The surface that this minibinder covered was an exposed strand of its target, the proline-containing loop that follows it, and a tyrosine from a nearby helix. The target was a PurM-like N-terminal domain-containing protein from Bacillaceae.

Target sequence: MRDVLFLPFADGMELAVAADGSAAVGDKPGDVVSAPADVVAYFAARVALMELVSVGAEAKAVVLQNFIADDRWEALCRGVRRTCRELGIDLPITGSTESNFPTVQSALGVTAIGTVANERKRIGITPEEAKFAVIGRPLVGSAVLSHPEWVAPLPLFAALLRTPYIYELIPIGSKGIYYEWTQLLAANGRQGRACACPLPLFSSGGPATSVLVSYDPDGEREIKKQAGSLFFPLHVEW

Starting binder, 80 residues: MSKIERFNEIVRKRAKELGLSDEEAEEIIEDLGISDFNDEDLKELDMMNAAVFVKLGDRSYLVGIKFKDGEVKLLGLEEV

This is the structural model for those sequences.
């Protein structure tokens, strides 16, 4: 099941909604992971926007819910705008700040809203002969900041969206690579028997530092060229 | 005891902890398909993480395996 809500909108088109939250990550004394506010918003927007565009949606807006402080709004917007710029898009940002009471932990909500034409949905379109790979490494916590070279860059992700050999893309979330692979297969009416990968299959993917792709084997050389050392084949039996 | 025999004993122990019969544990081991692997097979799989889905009647199990430095390690055996 994809982490995108689809709502009726117009003939042949749906609204698509994806969201991500961040808690206990920031620059407050009670935060578990230390990071500047713009970096927090960058990664929350990364997750929400990657989920949204991966299903074939065109992004239209971002809603930003600031539970950190009034004086963080501009930094949070800078983070969201950086995510958009790296994806090659420019979106209006709206939202609100709740600041009635001081808090000791950071919290943030990001909602990405878009539209998807039914014929452009990238769900359940993987043919039986497809191959699979993970682009990037699953990282959590401070490792995300200390190993940016292992995070799938958003410009690479945007290039993969345009690559004709790519069928589906699924950002790796908290349940890990194996889970996302089983969900991709289920959306295609299939059940996997086995998979193997140099990456840990059950570890959390944090803020979608990696993405699972299904692809036409004829395009493998081109995909490997784009991804370089971030290309990890997923060897499967299904 | 061989590397694979040692691994299979760990699988049997974990299966017993889950309440599986000896016969069910052997069915899992057979479905994993690695009992006849030699040292060359293990080296070819070096540093791989594997997940194998095993169906026993109406129940399903997920087996996680790590191949490292010519050895094989059980990462987990869980009902799903």
């Amino acid at each position: 099941m994809r982490d995108v809500l689809f709502l009726p909108f117009a003939d042949g088109m749906e609204l698509a909604v994806a969201a991500d939250g961040s808690a206990a990550v920031g620059d407050k004394p009670g935060d578990v992971v230390s990071a500047p506010a713009d970096v927090v918003a960058y990664f929350a927007a990364r997750v929400a926007l990657m989920e949204l565009v991966s299903v074939g949606a065109e992004a239209k807006a971002v809603v930003l819910q600031n539970f950190i402080a009034d004086d963080r709004w501009e930094a949070l917007c800078r983070g969201v705008r950086r995510t958009c710029r790296e994806l090659g898009i420019d979106l209006p940002i709206t939202g609100s700040t709740e600041s009635n009471f001081p808090t000791v932990q950071s919290a943030l909500g990001v909602t990405a809203i878009g539209t998807v034409a039914n014929e452009r949905k990238r769900i359940g379109i993987t043919p039986e002969e497809a191959k699979f790979a993970v682009i990037g490494r699953p990282l959590v916590g401070s490792a995300v900041l200390s190993h940016p070279e292992w995070v799938a860059p958003l410009p690479l992700f945007a290039a993969l969206l345009r690559t004709p050999y790519i069928y589906e893309l699924i950002p790796i979330g908290s349940k890990g690579i194996y889970y996302e692979w089983t969900q991709l297969l289920a959306a295609n009416g299939r059940q996997g028997r086995a998979c193997a990968c140099p990456l840990p299959l059950f570890s959390s993917g944090g803020p979608a530092t990696s993405v699972l792709v299904s692809y036409d084997p004829d395009g493998e050389r081109e995909i490997k060229k784009q991804a370089g050392s971030l290309f990890f084949p997923l060897h499967v039996e299904w | 005891m061989s590397k694979i025999e040692r691994f299979n004993e760990i699988v049997r122990k974990r299966a017993k902890e889950l309440g599986l019969s000896d016969e069910e544990a052997e069915e899992i081991i057979e479905d994993l398909g690695i009992s006849d692997f030699n040292d060359e097979d293990l080296k070819e799989l070096d540093m791989m993480n594997a997940a194998v889905f095993v169906k026993l009647g109406d129940r399903s199990y997920l087996v996680g395996i790590k191949f490292k430095d010519g050895e094989v390690k059980l990462l987990g055996l869980e009902e799903v």

All structures and changes in binding described here were computed predictions, and none was checked by measurement.

The binder's first strand paired with the target's, with backbone hydrogen bonds running from Asn49, Ala51 and Phe53 to target Cys197, Cys195 and Arg193, respectively. Beside that seam, binder Ala51 and Leu62 rested against the rings of target Tyr178 and Phe202. Each variant was made from the best design so far, called the template.

L62F ranked worse than the starting design. Leu62, on the binder's second strand, had touched target Tyr178 and Phe202, and with phenylalanine there the binder could not be placed reliably. A third ring may have fitted less comfortably than leucine.

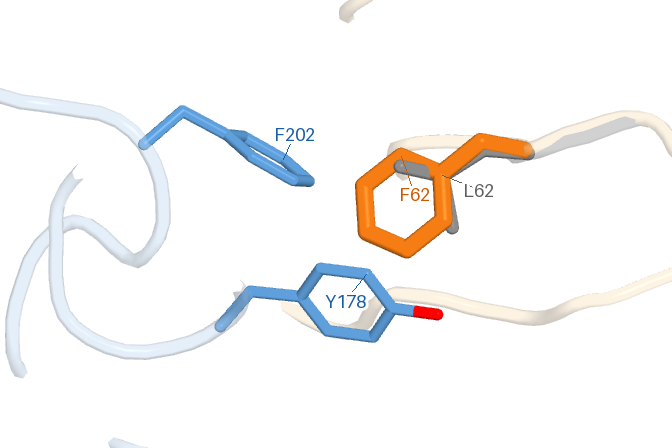
L62F laid onto the earlier pose, with the old side chain in gray, the new one in orange, and target Tyr178 and Phe202 in blue. The close-ups each come from a single predicted structure, whose polar contacts are dashed; only those that persist from model to model count as bonds in the text.

Pairing M48L with V52Q gave a far worse ranking. Both sat on the binder's first strand, where Met48 had lain against target Cys197 and Pro198 while Val52 only grazed Arg193 and Ala194. No dependable pose emerged, and neither substitution could be blamed alone.

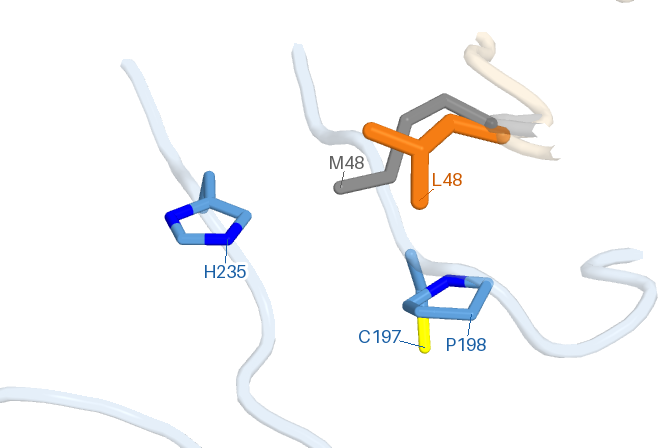
M48L overlaid on the earlier pose, near target Cys197, Pro198 and His235.

N49L with V52E also ranked far worse, leaving the binder's position uncertain. Binder Asn49 had hydrogen-bonded to the backbone of target Pro198 and Leu199, which a leucine side chain cannot do. That loss may have mattered, as may the new charge at binder position 52.

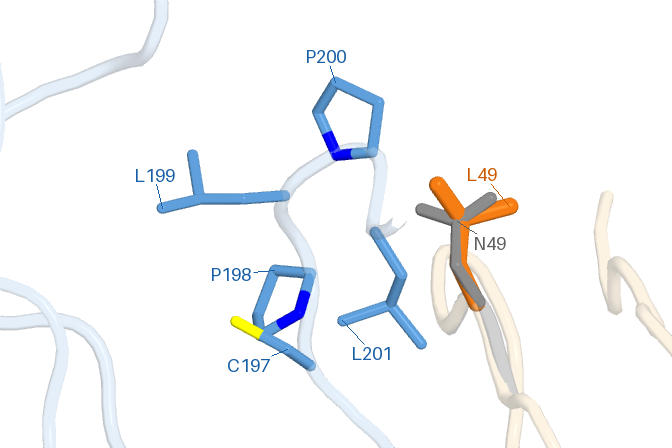
N49L superimposed on the earlier pose, along target Cys197 through Leu201.

The variant carrying E27L and L62K came out far worse and had no convincing pose. Glu27, on the binder's second helix, had made no lasting contact with the target. The likelier cause was the charged lysine replacing leucine beside target Tyr178 and Phe202, though it was not tested separately.

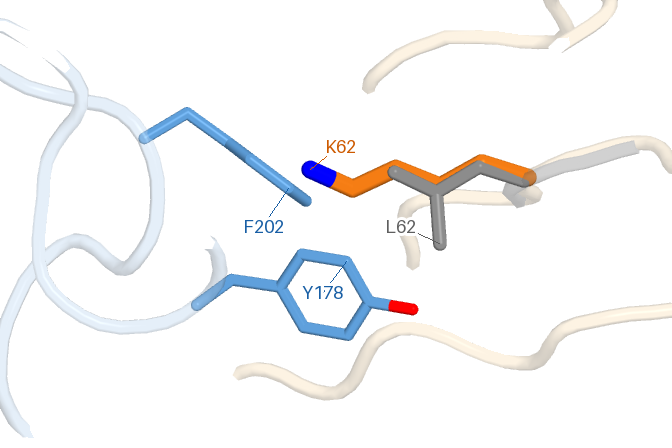
L62K laid onto the earlier pose, beside target Tyr178 and Phe202.

A50T, on its own, ranked far worse. Binder Ala50 had rested on target Ala196 in the middle of the strand pairing. Threonine branches close to the backbone and may have fitted awkwardly, but there was no trustworthy pose in which to check.

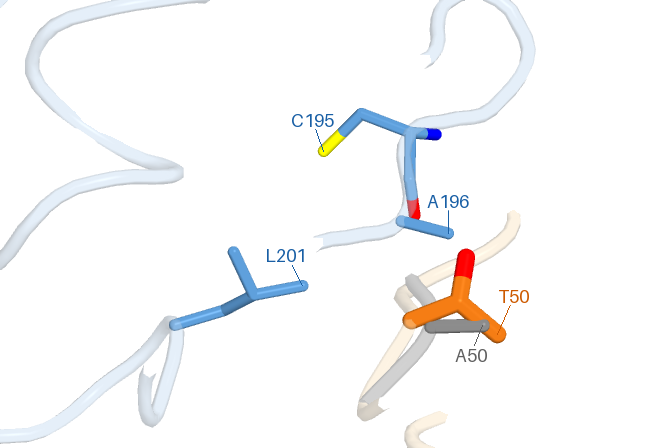
A50T overlaid on the earlier pose, with target Cys195, Ala196 and Leu201.

With A51F and G64M, the design ranked far worse and its placement was unreliable. Binder Ala51 had been tucked against target Tyr178 and Phe202, while Gly64, on the binder's second strand, had only skimmed Phe202. Replacing two tiny residues with large ones may have crowded those rings.

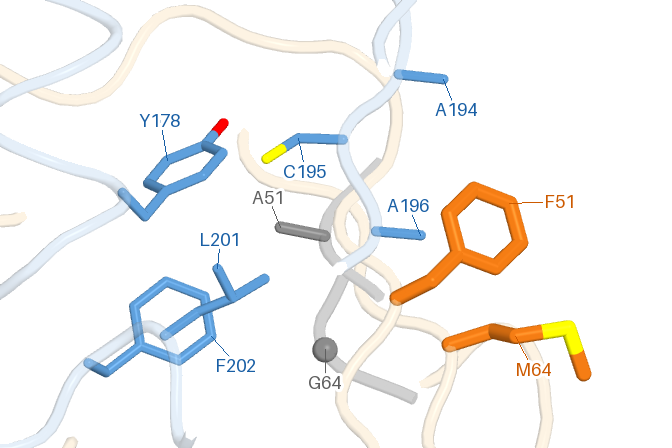
A51F and G64M near target Tyr178, Cys195, Leu201 and Phe202.

V52Y ranked far better and became the template. Where valine had only brushed the target strand, tyrosine packed against its Ala194. Binder Asn49 also gained a hydrogen bond to the backbone of target Cys197 and a contact with Pro200, suggesting that the whole strand had settled more snugly.

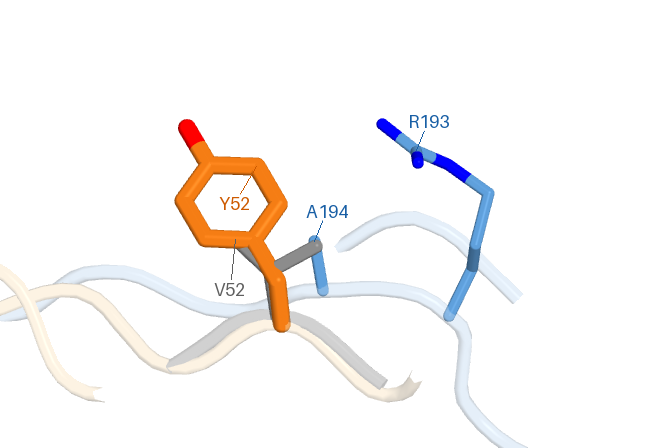
V52Y beside target Arg193 and Ala194.

Together, Y52W and F53I ranked far worse than this new template. Tryptophan still covered target Ala194, and binder Met48 gained a contact with target Ala196. Isoleucine kept the backbone bond to target Arg193 but lost phenylalanine's packing against Gln191 and Arg193. Its shorter reach was a plausible cause, although the bulkier tryptophan could have contributed.

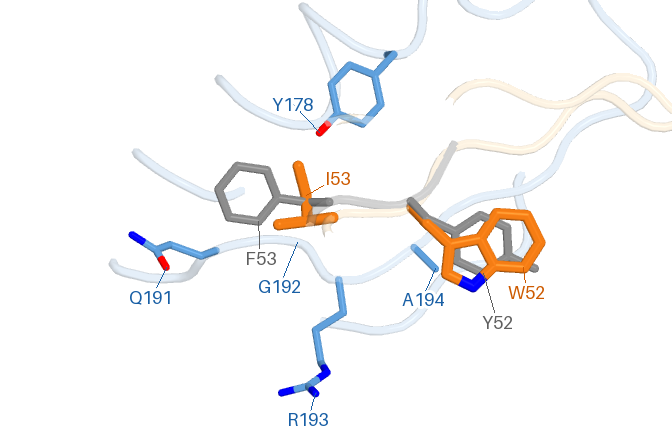
Y52W and F53I with target Tyr178 and Gln191 through Ala194.

Combining D31W with L62F produced a far worse ranking and no credible pose. Asp31, on the binder's second helix, had made a backbone hydrogen bond with target Arg193. Tryptophan added bulk and removed a negative charge near that arginine, but the swap beside target Tyr178 and Phe202 had already hurt alone, so the blame could not be divided.

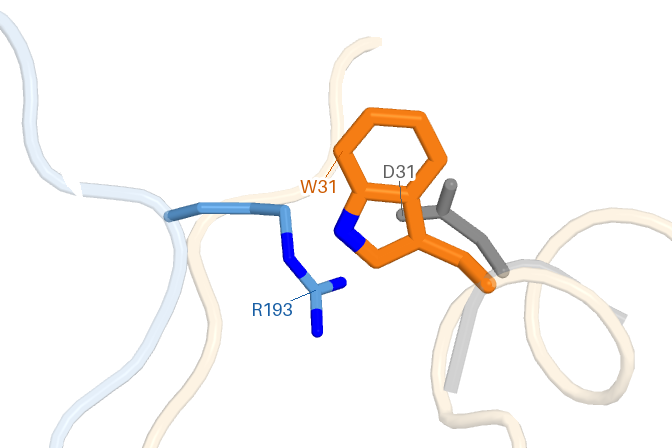
D31W superimposed on the earlier pose, next to target Arg193.

N49E with F53R ranked better, and both substitutions joined the template. Binder Glu49 kept its strand pairing with target Cys197 and traded asparagine's side-chain hydrogen bonds for one to the backbone of Leu201, a natural role for a carboxylate facing a backbone NH. Binder Arg53 still touched target Gln191 and paired with the backbone of Arg193. Elsewhere, binder Met48 reached target Ala196, and Leu75, on the binder's third strand, took over from Leu62 against target Phe202. Either substitution could have driven the gain.

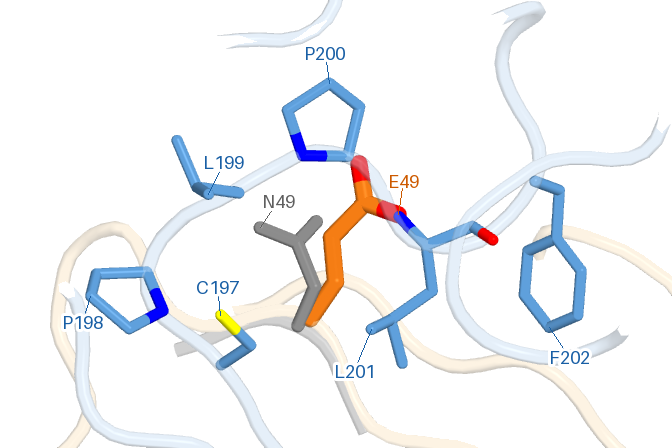
N49E alongside target Cys197 through Phe202.

E49Y ranked worse. Tyrosine lay along more of the target loop, from Pro198 to Leu201, but gave up glutamate's hydrogen bond to the Leu201 backbone. Contact with target Phe202 also passed from binder Leu75 back to Leu62. The hydrogen bond seemed to be worth more here than the extra packing.

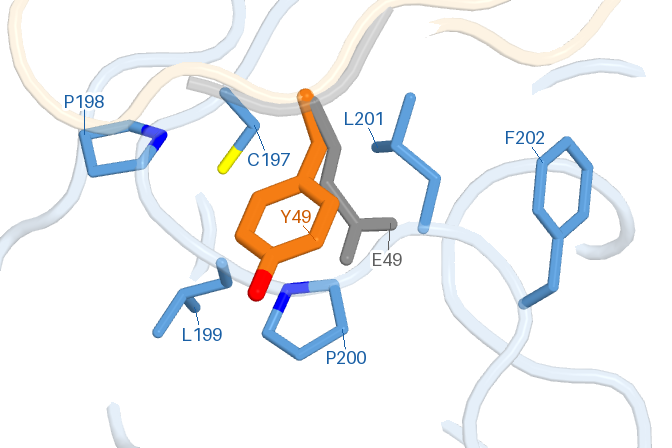
E49Y against target Cys197 through Phe202.

A50R and Y52V together ranked better and were carried forward. Binder Arg50 preserved alanine's contact with target Ala196 and reached out to form a salt bridge with Glu237, which apparently outweighed sitting near the positive charge of target Arg193. Unlike threonine, arginine is unbranched near the backbone, which may be why it fitted. The restored Val52 now packed against target Ala194 as tyrosine had, so the ring appeared dispensable in this setting.

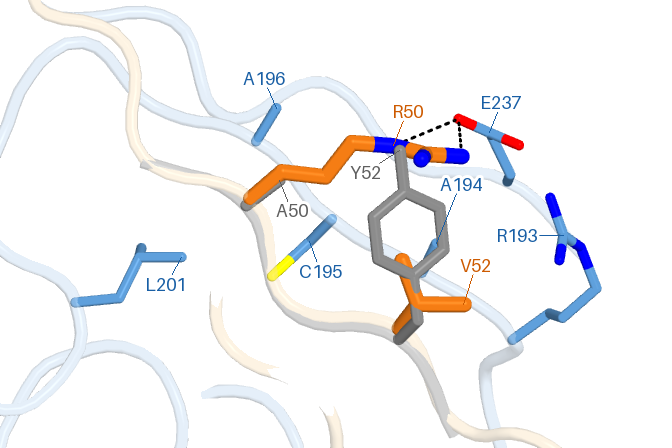
A50R and Y52V with target Arg193, Ala194, Ala196 and Glu237.

R53K plus L62F ranked far worse. Lysine retained the charge and the backbone bond to target Arg193, but lost arginine's contact with Gln191. Binder Phe62 touched both target Tyr178 and Phe202, whereas the template's leucine touched only Tyr178. The lost contact, an ill-fitting ring or both could have been responsible.

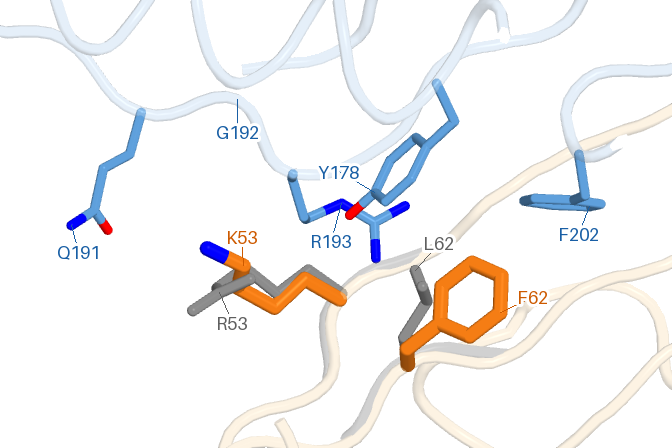
R53K and L62F near target Tyr178, Gln191, Arg193 and Phe202.

For D31I with A51F, the ranking was far worse. Binder Asp31 by now formed a salt bridge as well as a hydrogen bond with target Arg193, and isoleucine kept neither. Binder Phe51 held alanine's contacts and added target Leu201, but binder Leu75 came away from target Phe202. Lost charge pairing and crowding were both plausible costs.

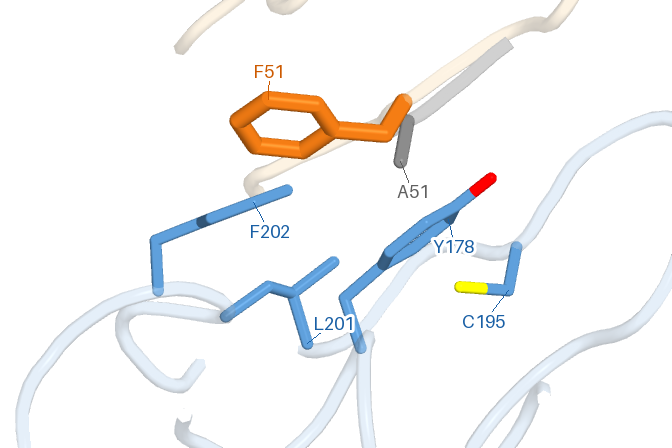
A51F among target Tyr178, Cys195, Leu201 and Phe202.

E49D with R50Q ranked far worse. The shorter aspartate made the same contacts with the target loop as glutamate had. Glutamine stayed against target Ala196 but, being neutral, lost the salt bridge to Glu237. That was the most visible explanation, though a cost from aspartate could not be excluded.

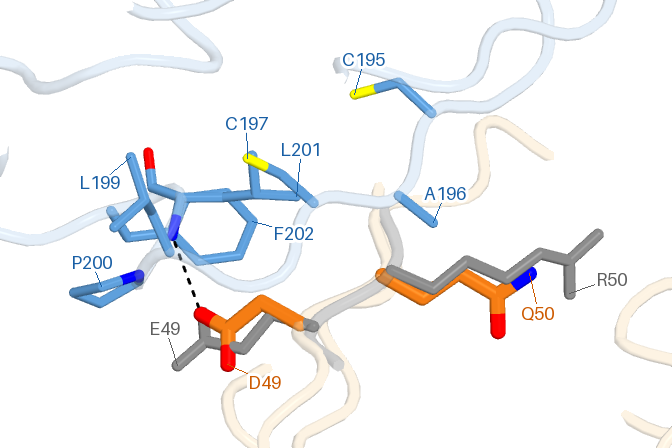
E49D and R50Q beside target Cys195 through Cys197 and Leu199 through Phe202.

The best design overall was the one reached with A50R and Y52V. It differed from the start by N49E, A50R and F53R, ranked far better, and had a confidently predicted interface.

Final binder: MSKIERFNEIVRKRAKELGLSDEEAEEIIEDLGISDFNDEDLKELDMMERAVRVKLGDRSYLVGIKFKDGEVKLLGLEEV

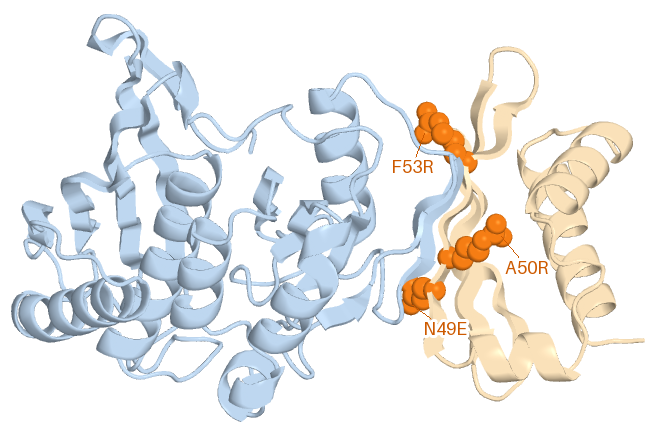
The final complex, with the target in pale blue, the binder in pale orange, and side chains that differ from the start as orange spheres.

Against this target, the predictions favored a binder strand paired through positions 49, 51 and 53 with the backbone of target Cys197, Cys195 and Arg193. Along it, they preferred glutamate at 49 to hydrogen-bond with the target loop, arginine at 50 to reach target Glu237, and a side chain at 53, such as arginine, that lay against target Gln191. Binder position 52 could cover target Ala194 with tyrosine or, in the final setting, valine. The best design also kept Asp31 opposite target Arg193 and Met48 against target Pro198.

Around target Tyr178 and Phe202, the predictions favored modest nonpolar side chains: alanine at binder position 51 and leucines at 62 and 75. They disfavored phenylalanine at 62, threonine at 50 and tyrosine at 49, each of which ranked worse alone. On the weaker evidence of paired substitutions, they also argued against bulk at 51, lysine at 62, and giving up either salt bridge.